Student: The target is a DUF3224 domain-containing protein from Pseudomonadota, and its site spans several strands and adjoining loops.

Target sequence: MSHAAGTFEVKITPVAPEPDAPADTHGRMKLAKTFHGDLEGTGVGEMLGIMAGQSGAYVALERVTGVLNGRQGGFSMVHRGVMNAGSQELLITIVPGSGSGDLAGVSGVFHLTIADGEHRYVLDYSLPE

Starting minibinder: PITRKEREELFELFFEMFLTVGPDPGSDGVTVTKNSPAFEKLWKKMQKLQRKIAEREAREAKQ

Computed backbone of the complex, before any changes:
């Protein structure tokens, strides 16, 4: 198990619902990240969410392109977040088979946090070598 | 009814709250629930906006 750590900036941009979408349709957002540290690169994706009062859930798909601990390539991640009355769970994992370039075969779990007003990450990952 | 701008703001706050959770570094795939001062600030903003919308809808229903 290998580790990568660093910081990121993130921008979330709303996507308007389709004109004929139901009033209770899910929310859609674009996701853009810039990664610094052991992962240098960008993440681009889309988020879908449902809010129900003080609860809800979101999913996302994100493509990361860049250099991970000196290996150039890409990989995709899937997000699953659930909020239940102020408590929340978040799981972000590398999509199996999504690795490209020098990251072919990569697997892992992406963790995020905030410290001192800064978005931080830890990626716990494995490569077939 | 909720405006487009208010709907967008609620979703932005909802998604931003997931940016304030964080498992302990090195947790092997375990999902960890955390509440932080950053989360609480966003949570309060969302509740305030929800309350504003509810109060406006109540006034409109009486017309």
């Amino acid at each position: 198990m290998s580790h990568a750590a660093g910081t990121f900036e993130v921008k979330i941009t709303p996507v308007a619902p389709e004109p004929d979408a139901p009033a209770d349709t899910h929310g859609r957002m674009k996701l853009a990240k810039t990664f610094h540290g052991d992962l240098e690169g960008t993440g681009v994706g889309e988020m879908l969410g449902i809010m129900a009062g003080q609860s809800g859930a979101y999913v996302a798909l994100e493509r990361v392109t860049g250099v991970l601990n000196g290996r150039q390539g890409g990989f995709s991640m899937v997000h699953r977040g659930v909020m239940n009355a102020g408590s929340q769970e978040l799981l972000i994992t590398i999509v199996p088979g999504s690795g490209s370039g020098d990251l072919a075969g990569v697997s892992g779990v992406f963790h995020l946090t905030i410290a001192d007003g800064e978005h931080r990450y830890v990626l716990d990952y494995s490569l077939p070598e | 009814p909720i405006t487009r701008k208010e709907r967008e703001e609620l979703f932005e706050l909802f998604f931003e709250m997931f940016l304030t959770v964080g498992p302990d570094p090195g947790s092997d795939g375990v999902t960890v629930t955390k509440n932080s001062p950053a989360f609480e600030k966003l949570w309060k903003k969302m509740q305030k906006l929800q309350r504003k919308i509810a109060e406006r809808e109540a006034r409109e229903a009486k017309q």

How do they meet?

Tutor: The binder's first helix lays Phe11, Phe14, Phe15 and Phe18 across the strands, while a loop and a second helix add contacts. All structures and outcomes here are computational estimates, not measurements.

Student: What happens with isoleucine in place of both Glu8 and Leu10, glutamate in place of Phe14 and phenylalanine in place of Thr31?

Tutor: The mutant is far inferior by the score, with no reliable pose. Phe14 covers target Met51, Gly56, Ala57 and Met83, a nonpolar patch that probably resists charge.

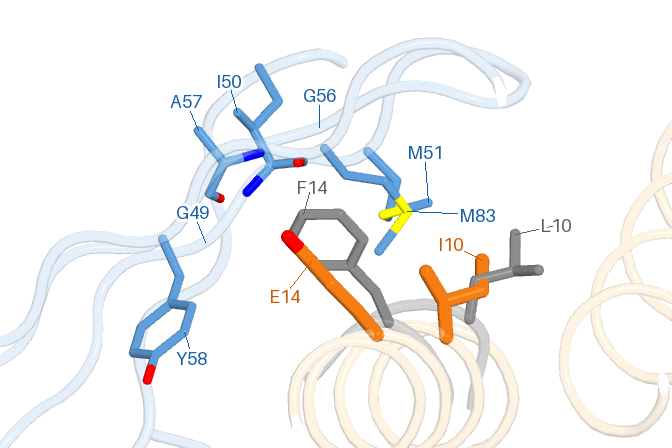
Glutamate at 14 and isoleucine at 10 near target Met51 and Met83, with old side chains gray, new ones orange and target residues blue. Each close-up shows one of several predicted models, with close polar atoms joined by dashes; the text goes by what most predictions agree on, which may be fewer bonds.

Student: And in the loop, tyrosine in place of Pro25 and aspartate in place of Gly26?

Tutor: That is predicted to stabilize the complex, making it the incumbent, our best so far. Neither old residue has a steady partner, nor does Asp26, but Tyr25 rests against target His111. Ring packing plausibly outweighs Thr33's lost contact with target Gln88.

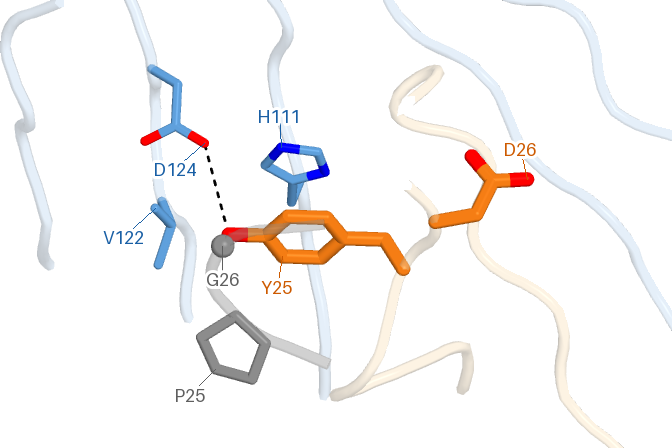
Tyrosine at 25 and aspartate at 26 near target His111, with the old binder overlaid on the new pose.

Student: Leucine in place of Arg7, tyrosine in place of Phe15, asparagine in place of Thr20 and aspartate in place of Lys34?

Tutor: Far inferior by the score, and its placement is uncertain. Leucine cannot reproduce Arg7's hydrogen bonds to the backbone of target Thr25 and His26, and a hydroxyl may fit poorly where Phe15 meets target Met47 and Tyr58.

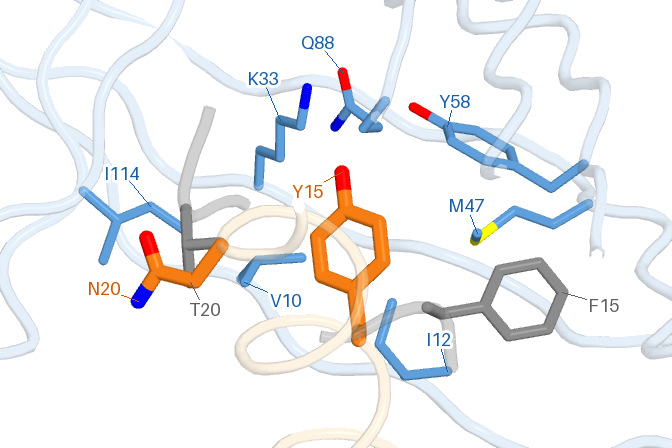
Tyrosine at 15 and asparagine at 20 near target Met47, Tyr58 and Gln88.

Student: What about lysine in place of Arg7 and aspartate in place of Tyr25?

Tutor: They are predicted to destabilize the complex greatly. Lysine keeps the charge but bonds to target Ala23's backbone instead of Thr25 and His26, while Asp25 loses target His111. Either loss could matter.

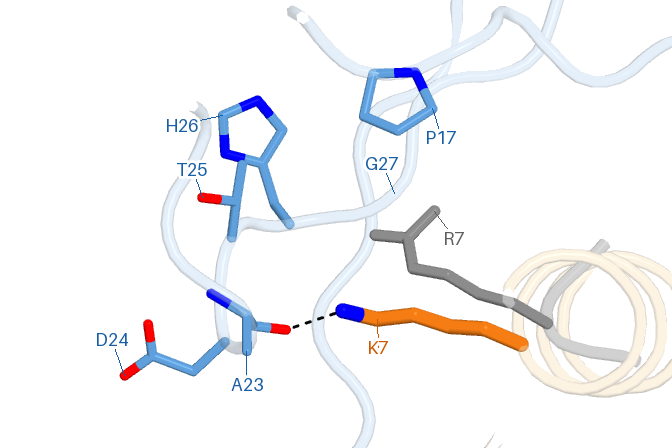
Lysine at 7 near target Ala23, Thr25 and His26.

Student: Alanine in place of Thr20, proline in place of both Val21 and Tyr25, and tryptophan in place of Thr31?

Tutor: About level by the score, so the incumbent stays. The loop loses hydrogen bonds to target Gln88, Leu90 and Thr113, and contact with His111. Perhaps in compensation, Pro21's backbone bonds to target Ile114, and Glu16 and Leu19 reach target Ile12.

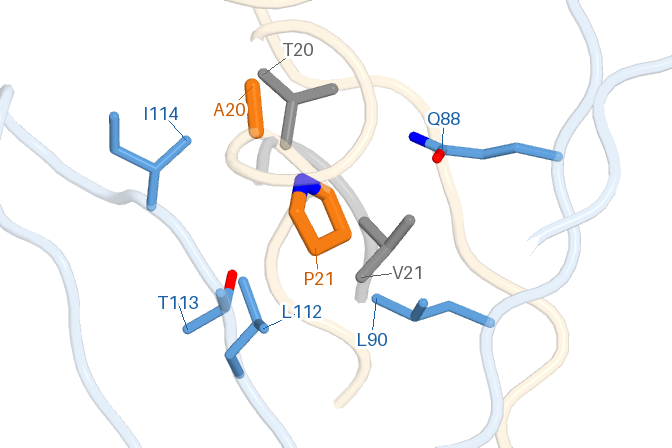
Proline at 21 and alanine at 20 near target Gln88, Leu112 and Ile114.

Student: Arginine in place of Phe18 and alanine in place of Val21?

Tutor: This pair is far inferior by the score, without a dependable pose. Arginine presumably brings charge where Phe18 fits against target Tyr58, Gly81 and Val82, while alanine offers target Leu90 and Leu112 less surface.

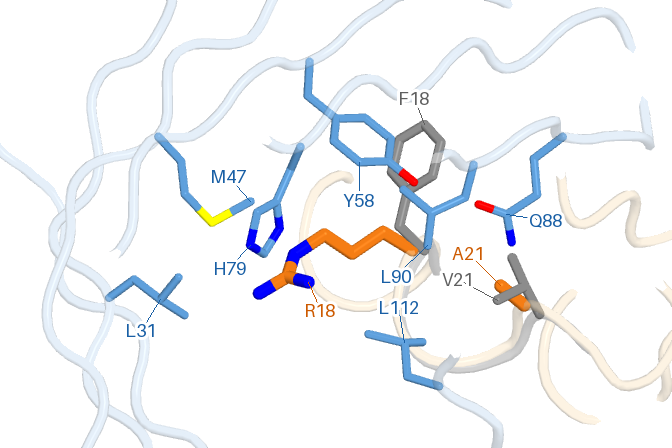
Arginine at 18 and alanine at 21 near target Tyr58, Leu90 and Leu112.

Student: How about valine in place of Phe14 and glutamine in place of Thr33?

Tutor: Strong destabilization is predicted. Gln33 keeps the backbone bond to target Gln88, so suspicion falls on the shorter Val14, which misses target Gly56 and Ala57. Phe15 also loses target Met29 and Leu48.

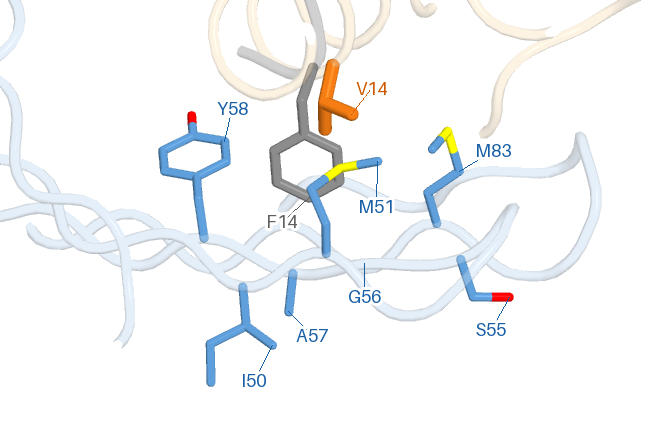
Valine at 14 near target Met51, Gly56 and Ala57.

Student: Isoleucine in place of Phe11, tyrosine in place of Phe14, and leucine in place of both Lys34 and Phe39?

Tutor: By the score it is far inferior, and no clear pose emerges. The rings at 11, 14 and 39 cover target Gly27, Gly56 and Gly86 respectively. Glycine leaves backbone exposed for flat rings, a fit these changes may disturb.

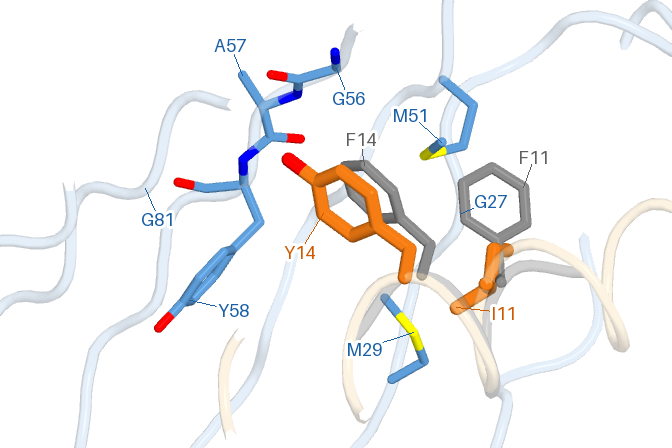
Tyrosine at 14 and isoleucine at 11 near target Gly27, Met51 and Gly56.

Student: Leucine in place of both Phe14 and Thr31?

Tutor: That is predicted to destabilize the complex severely. Leu14 is hydrophobic but loses target Ala57, and Leu31 gives up a backbone bond to target Leu90.

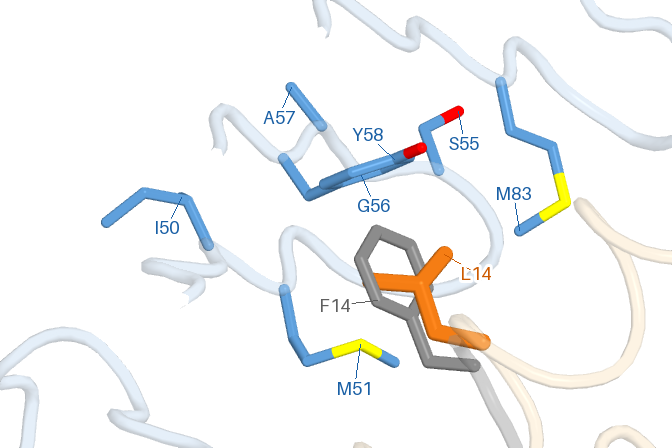
Leucine at 14 near target Met51, Ala57 and Met83.

Student: Suppose leucine in place of Phe14 comes with methionine in place of Phe18, alanine in place of Val32 and tyrosine in place of Phe39?

Tutor: Far inferior by the score. Leu14 again misses target Ala57, Met18 loses target Val82 and Met83, and Ala32 only grazes target Glu89. Tyr39's new bond to target Gly86 apparently cannot repay the lost packing.

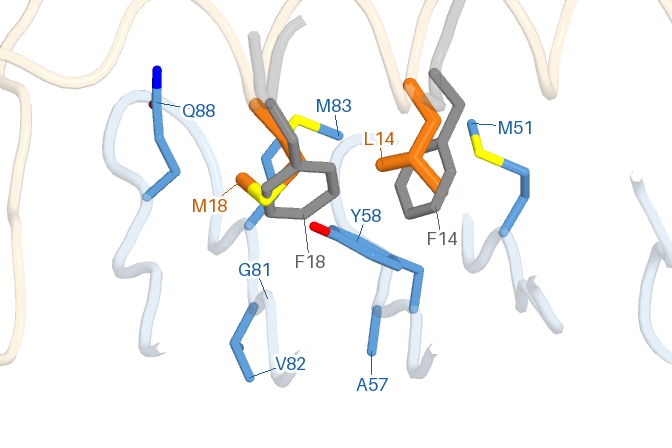
Methionine at 18 and leucine at 14 near target Ala57, Tyr58 and Val82.

Student: Arginine in place of Glu8, tyrosine in place of Leu10, isoleucine in place of Met17 and serine in place of Thr20?

Tutor: The prediction is a greatly destabilized complex. Arg8 retains target Pro14 and Tyr10 adds a bond to target Gly53, but positions 17 and 20 both lose hydrogen bonds to target Gln88, possibly the greater cost.

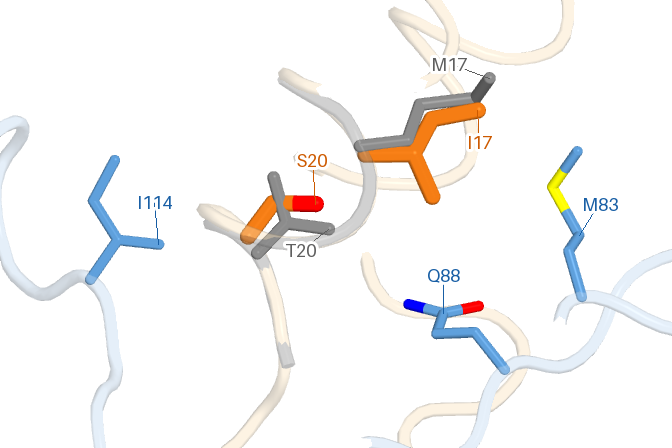
Isoleucine at 17 and serine at 20 near target Met83, Gln88 and Ile114.

Student: Valine in place of Phe14 with histidine in place of Gly29?

Tutor: It is far inferior by the score and cannot be placed reliably. The ring over target Gly56 and Ala57 is gone, and histidine may crowd the loop where Gly29 skims target Leu91.

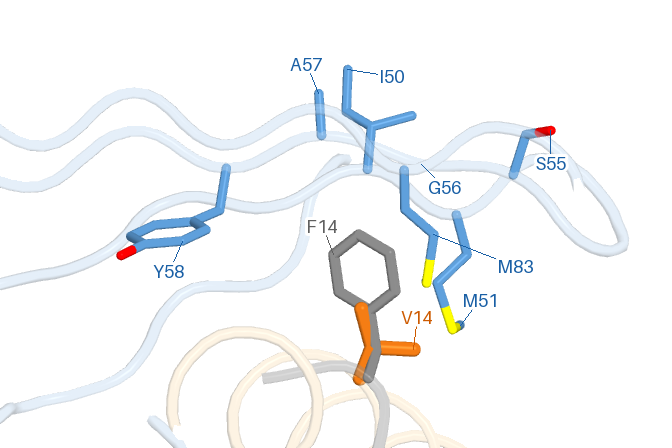
Valine at 14 near target Gly56, Ala57 and Met83.

Student: Proline in place of Val21 and, in the second helix, glutamate in place of Ala38?

Tutor: This mutant is superior by the score and becomes the incumbent. Pro21 keeps target Leu112, sheds Gln88 and Leu90, and trades a backbone bond with Thr113 for one with Ile114. Where Ala38 hardly reaches, the longer Glu38 lies against target Ile114 and bonds to Gly117's backbone. Both may secure this edge.

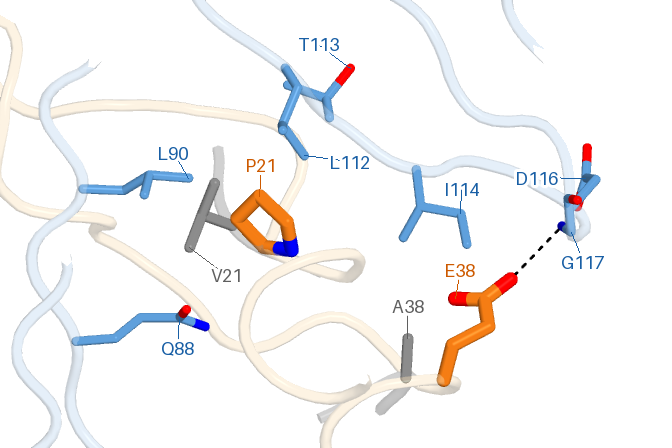
Proline at 21 and glutamate at 38 near target Leu112, Ile114 and Gly117.

Student: Tyrosine in place of both Arg7 and Phe15, alanine in place of Val32 and arginine in place of Glu38?

Tutor: Together they are predicted to destabilize the complex sharply, leaving no trustworthy pose. They replace side chains bonding to target Thr25, His26 and Gly117 and alter the ring beside target Met47, so blame cannot be assigned.

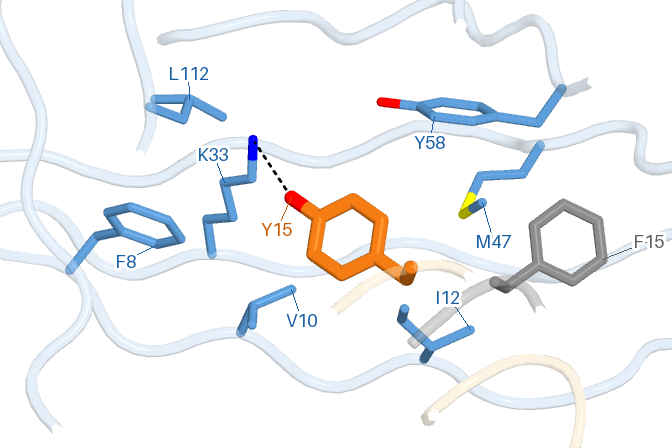
Tyrosine at 15 near target Ile12, Met47 and Tyr58.

Student: Leucine in place of Arg7 and alanine in place of Pro21?

Tutor: Inferior by the score. Leu7 forfeits arginine's hydrogen bonds and merely brushes target Met51. Ala21 loses the packing against target Leu112 and the bond to Ile114.

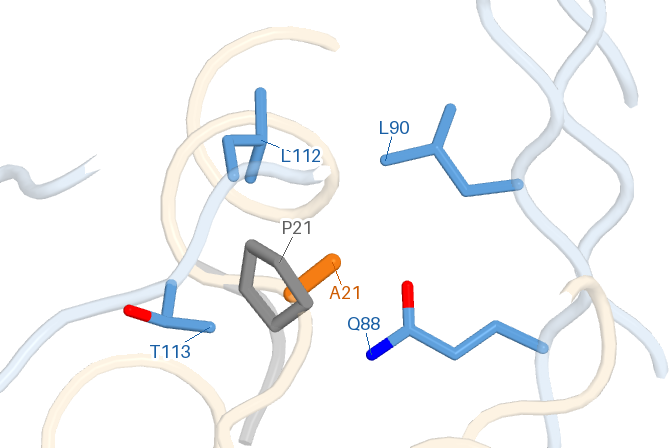
Alanine at 21 near target Leu112 and Thr113.

Student: In the first helix, tyrosine in place of Glu12 and aspartate in place of Glu16?

Tutor: These are predicted to destabilize the complex. Tyr12 keeps target Met29 but exchanges Pro14 for Ile12, which the binder's shorter Asp16 now scarcely reaches. Aspartate also tends to suit helices less.

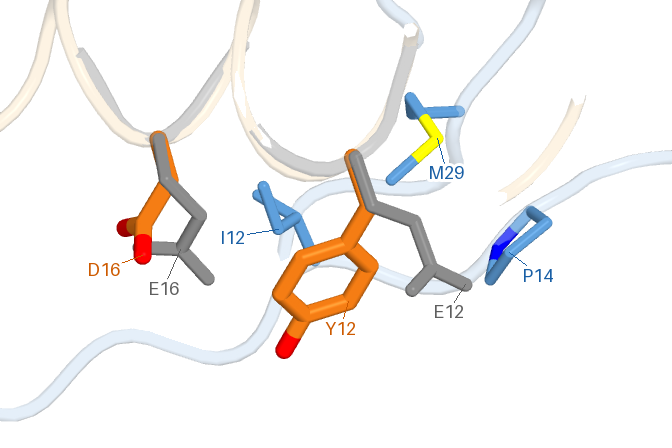
Tyrosine at 12 and aspartate at 16 near target Ile12, Pro14 and Met29.

Student: Proline in place of Ser36 and phenylalanine in place of Trp43?

Tutor: The result is inferior by the score. In the loop, Pro36 gains packing against target Ile114. In the second helix, Phe43 loses target Ala85 and lacks tryptophan's hydrogen-bond donor for Gln54. Several loop hydrogen bonds also disappear, which may contribute.

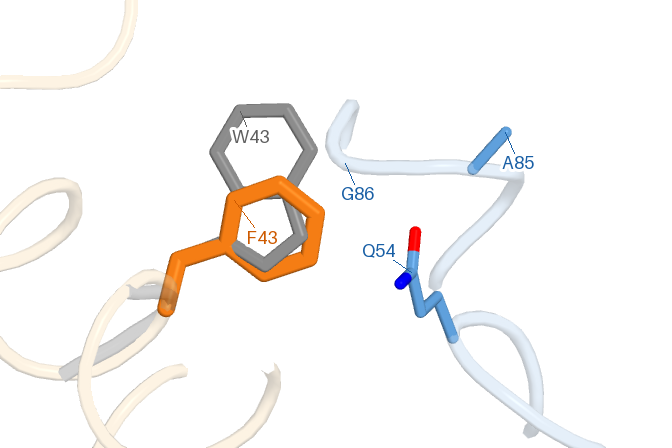
Phenylalanine at 43 near target Gln54, Ala85 and Gly86.

Student: Methionine in place of Leu10 and serine in place of Pro21?

Tutor: A large destabilization is predicted. Met10 still touches target Met51, whereas Ser21 loses target Leu112 and bonds to Thr113 instead of Ile114. Proline's rigid, nonpolar ring may position the loop better.

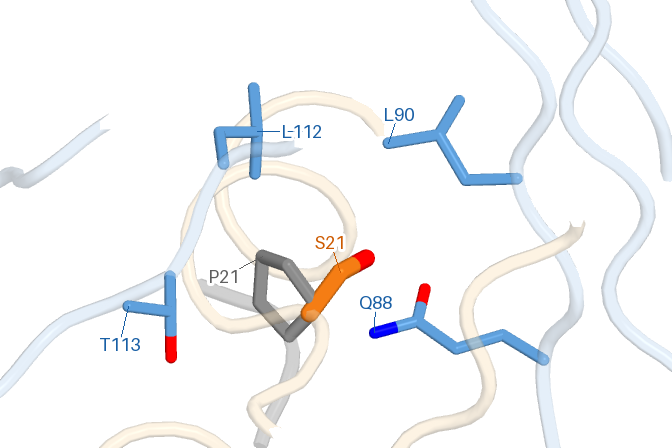
Serine at 21 near target Leu112 and Thr113.

Student: Lysine in place of Glu8, threonine in place of Met17, tyrosine in place of Trp43 and valine in place of Gln47?

Tutor: Superior by the score, so all four are kept. Thr17 trades packing against target Met83 and a backbone-mediated bond for its own hydrogen bond to target Gln88. Tyr43 loses tryptophan's bond but lies against target Gln54, Met83 and Gly86. Lys8 and Val47 retain target Pro14 and Gln54 respectively. The contacts single out no cause.

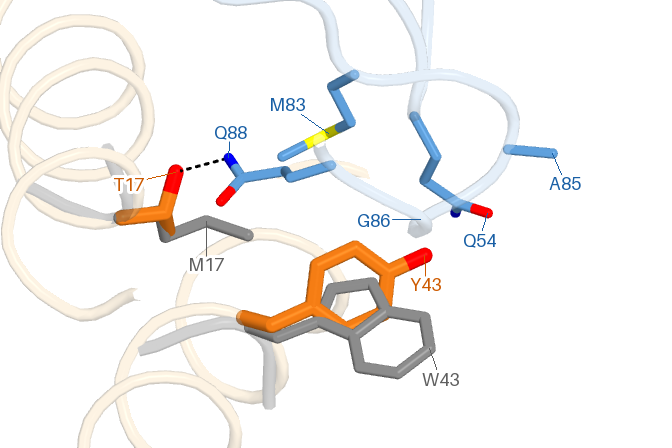
Tyrosine at 43 and threonine at 17 near target Gln54, Met83 and Gln88.

Student: Where does that leave the design?

Tutor: That mutant is the overall best, far superior to the start by the score, with a confidently predicted interface. It carries Lys8, Thr17, Pro21, Tyr25, Asp26, Glu38, Tyr43 and Val47.

Final sequence: PITRKERKELFELFFETFLTPGPDYDSDGVTVTKNSPEFEKLYKKMVKLQRKIAEREAREAKQ

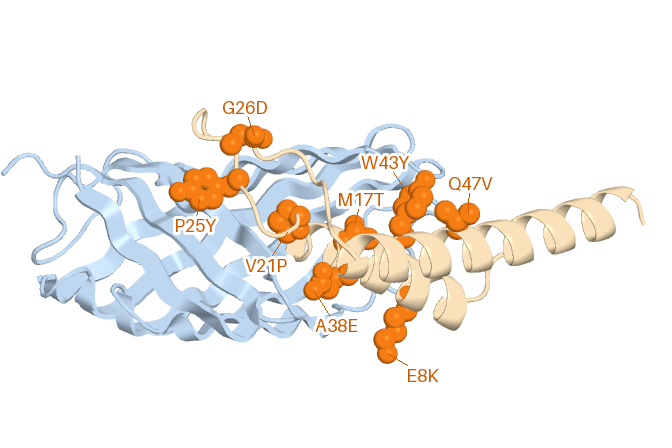
The final complex, with the target pale blue, the binder pale orange and changed side chains as orange spheres.

Student: So what does this target want from a binder?

Tutor: The predictions favor phenylalanines at 11, 14, 15 and 18, covering strands rich in glycine and methionine. Around them, they favor Arg7 and Glu38 reaching target backbone, a hydrogen-bonding residue at 17 for target Gln88, proline at 21 against target Leu112, tyrosine at 25 against target His111, and an aromatic with a polar group at 43 beside target Gln54.

Because changes come in groups, each preference is an inference. Still, the predictions argue against replacing Arg7, putting alanine or serine at 21, or making the central phenylalanines smaller, charged or more polar.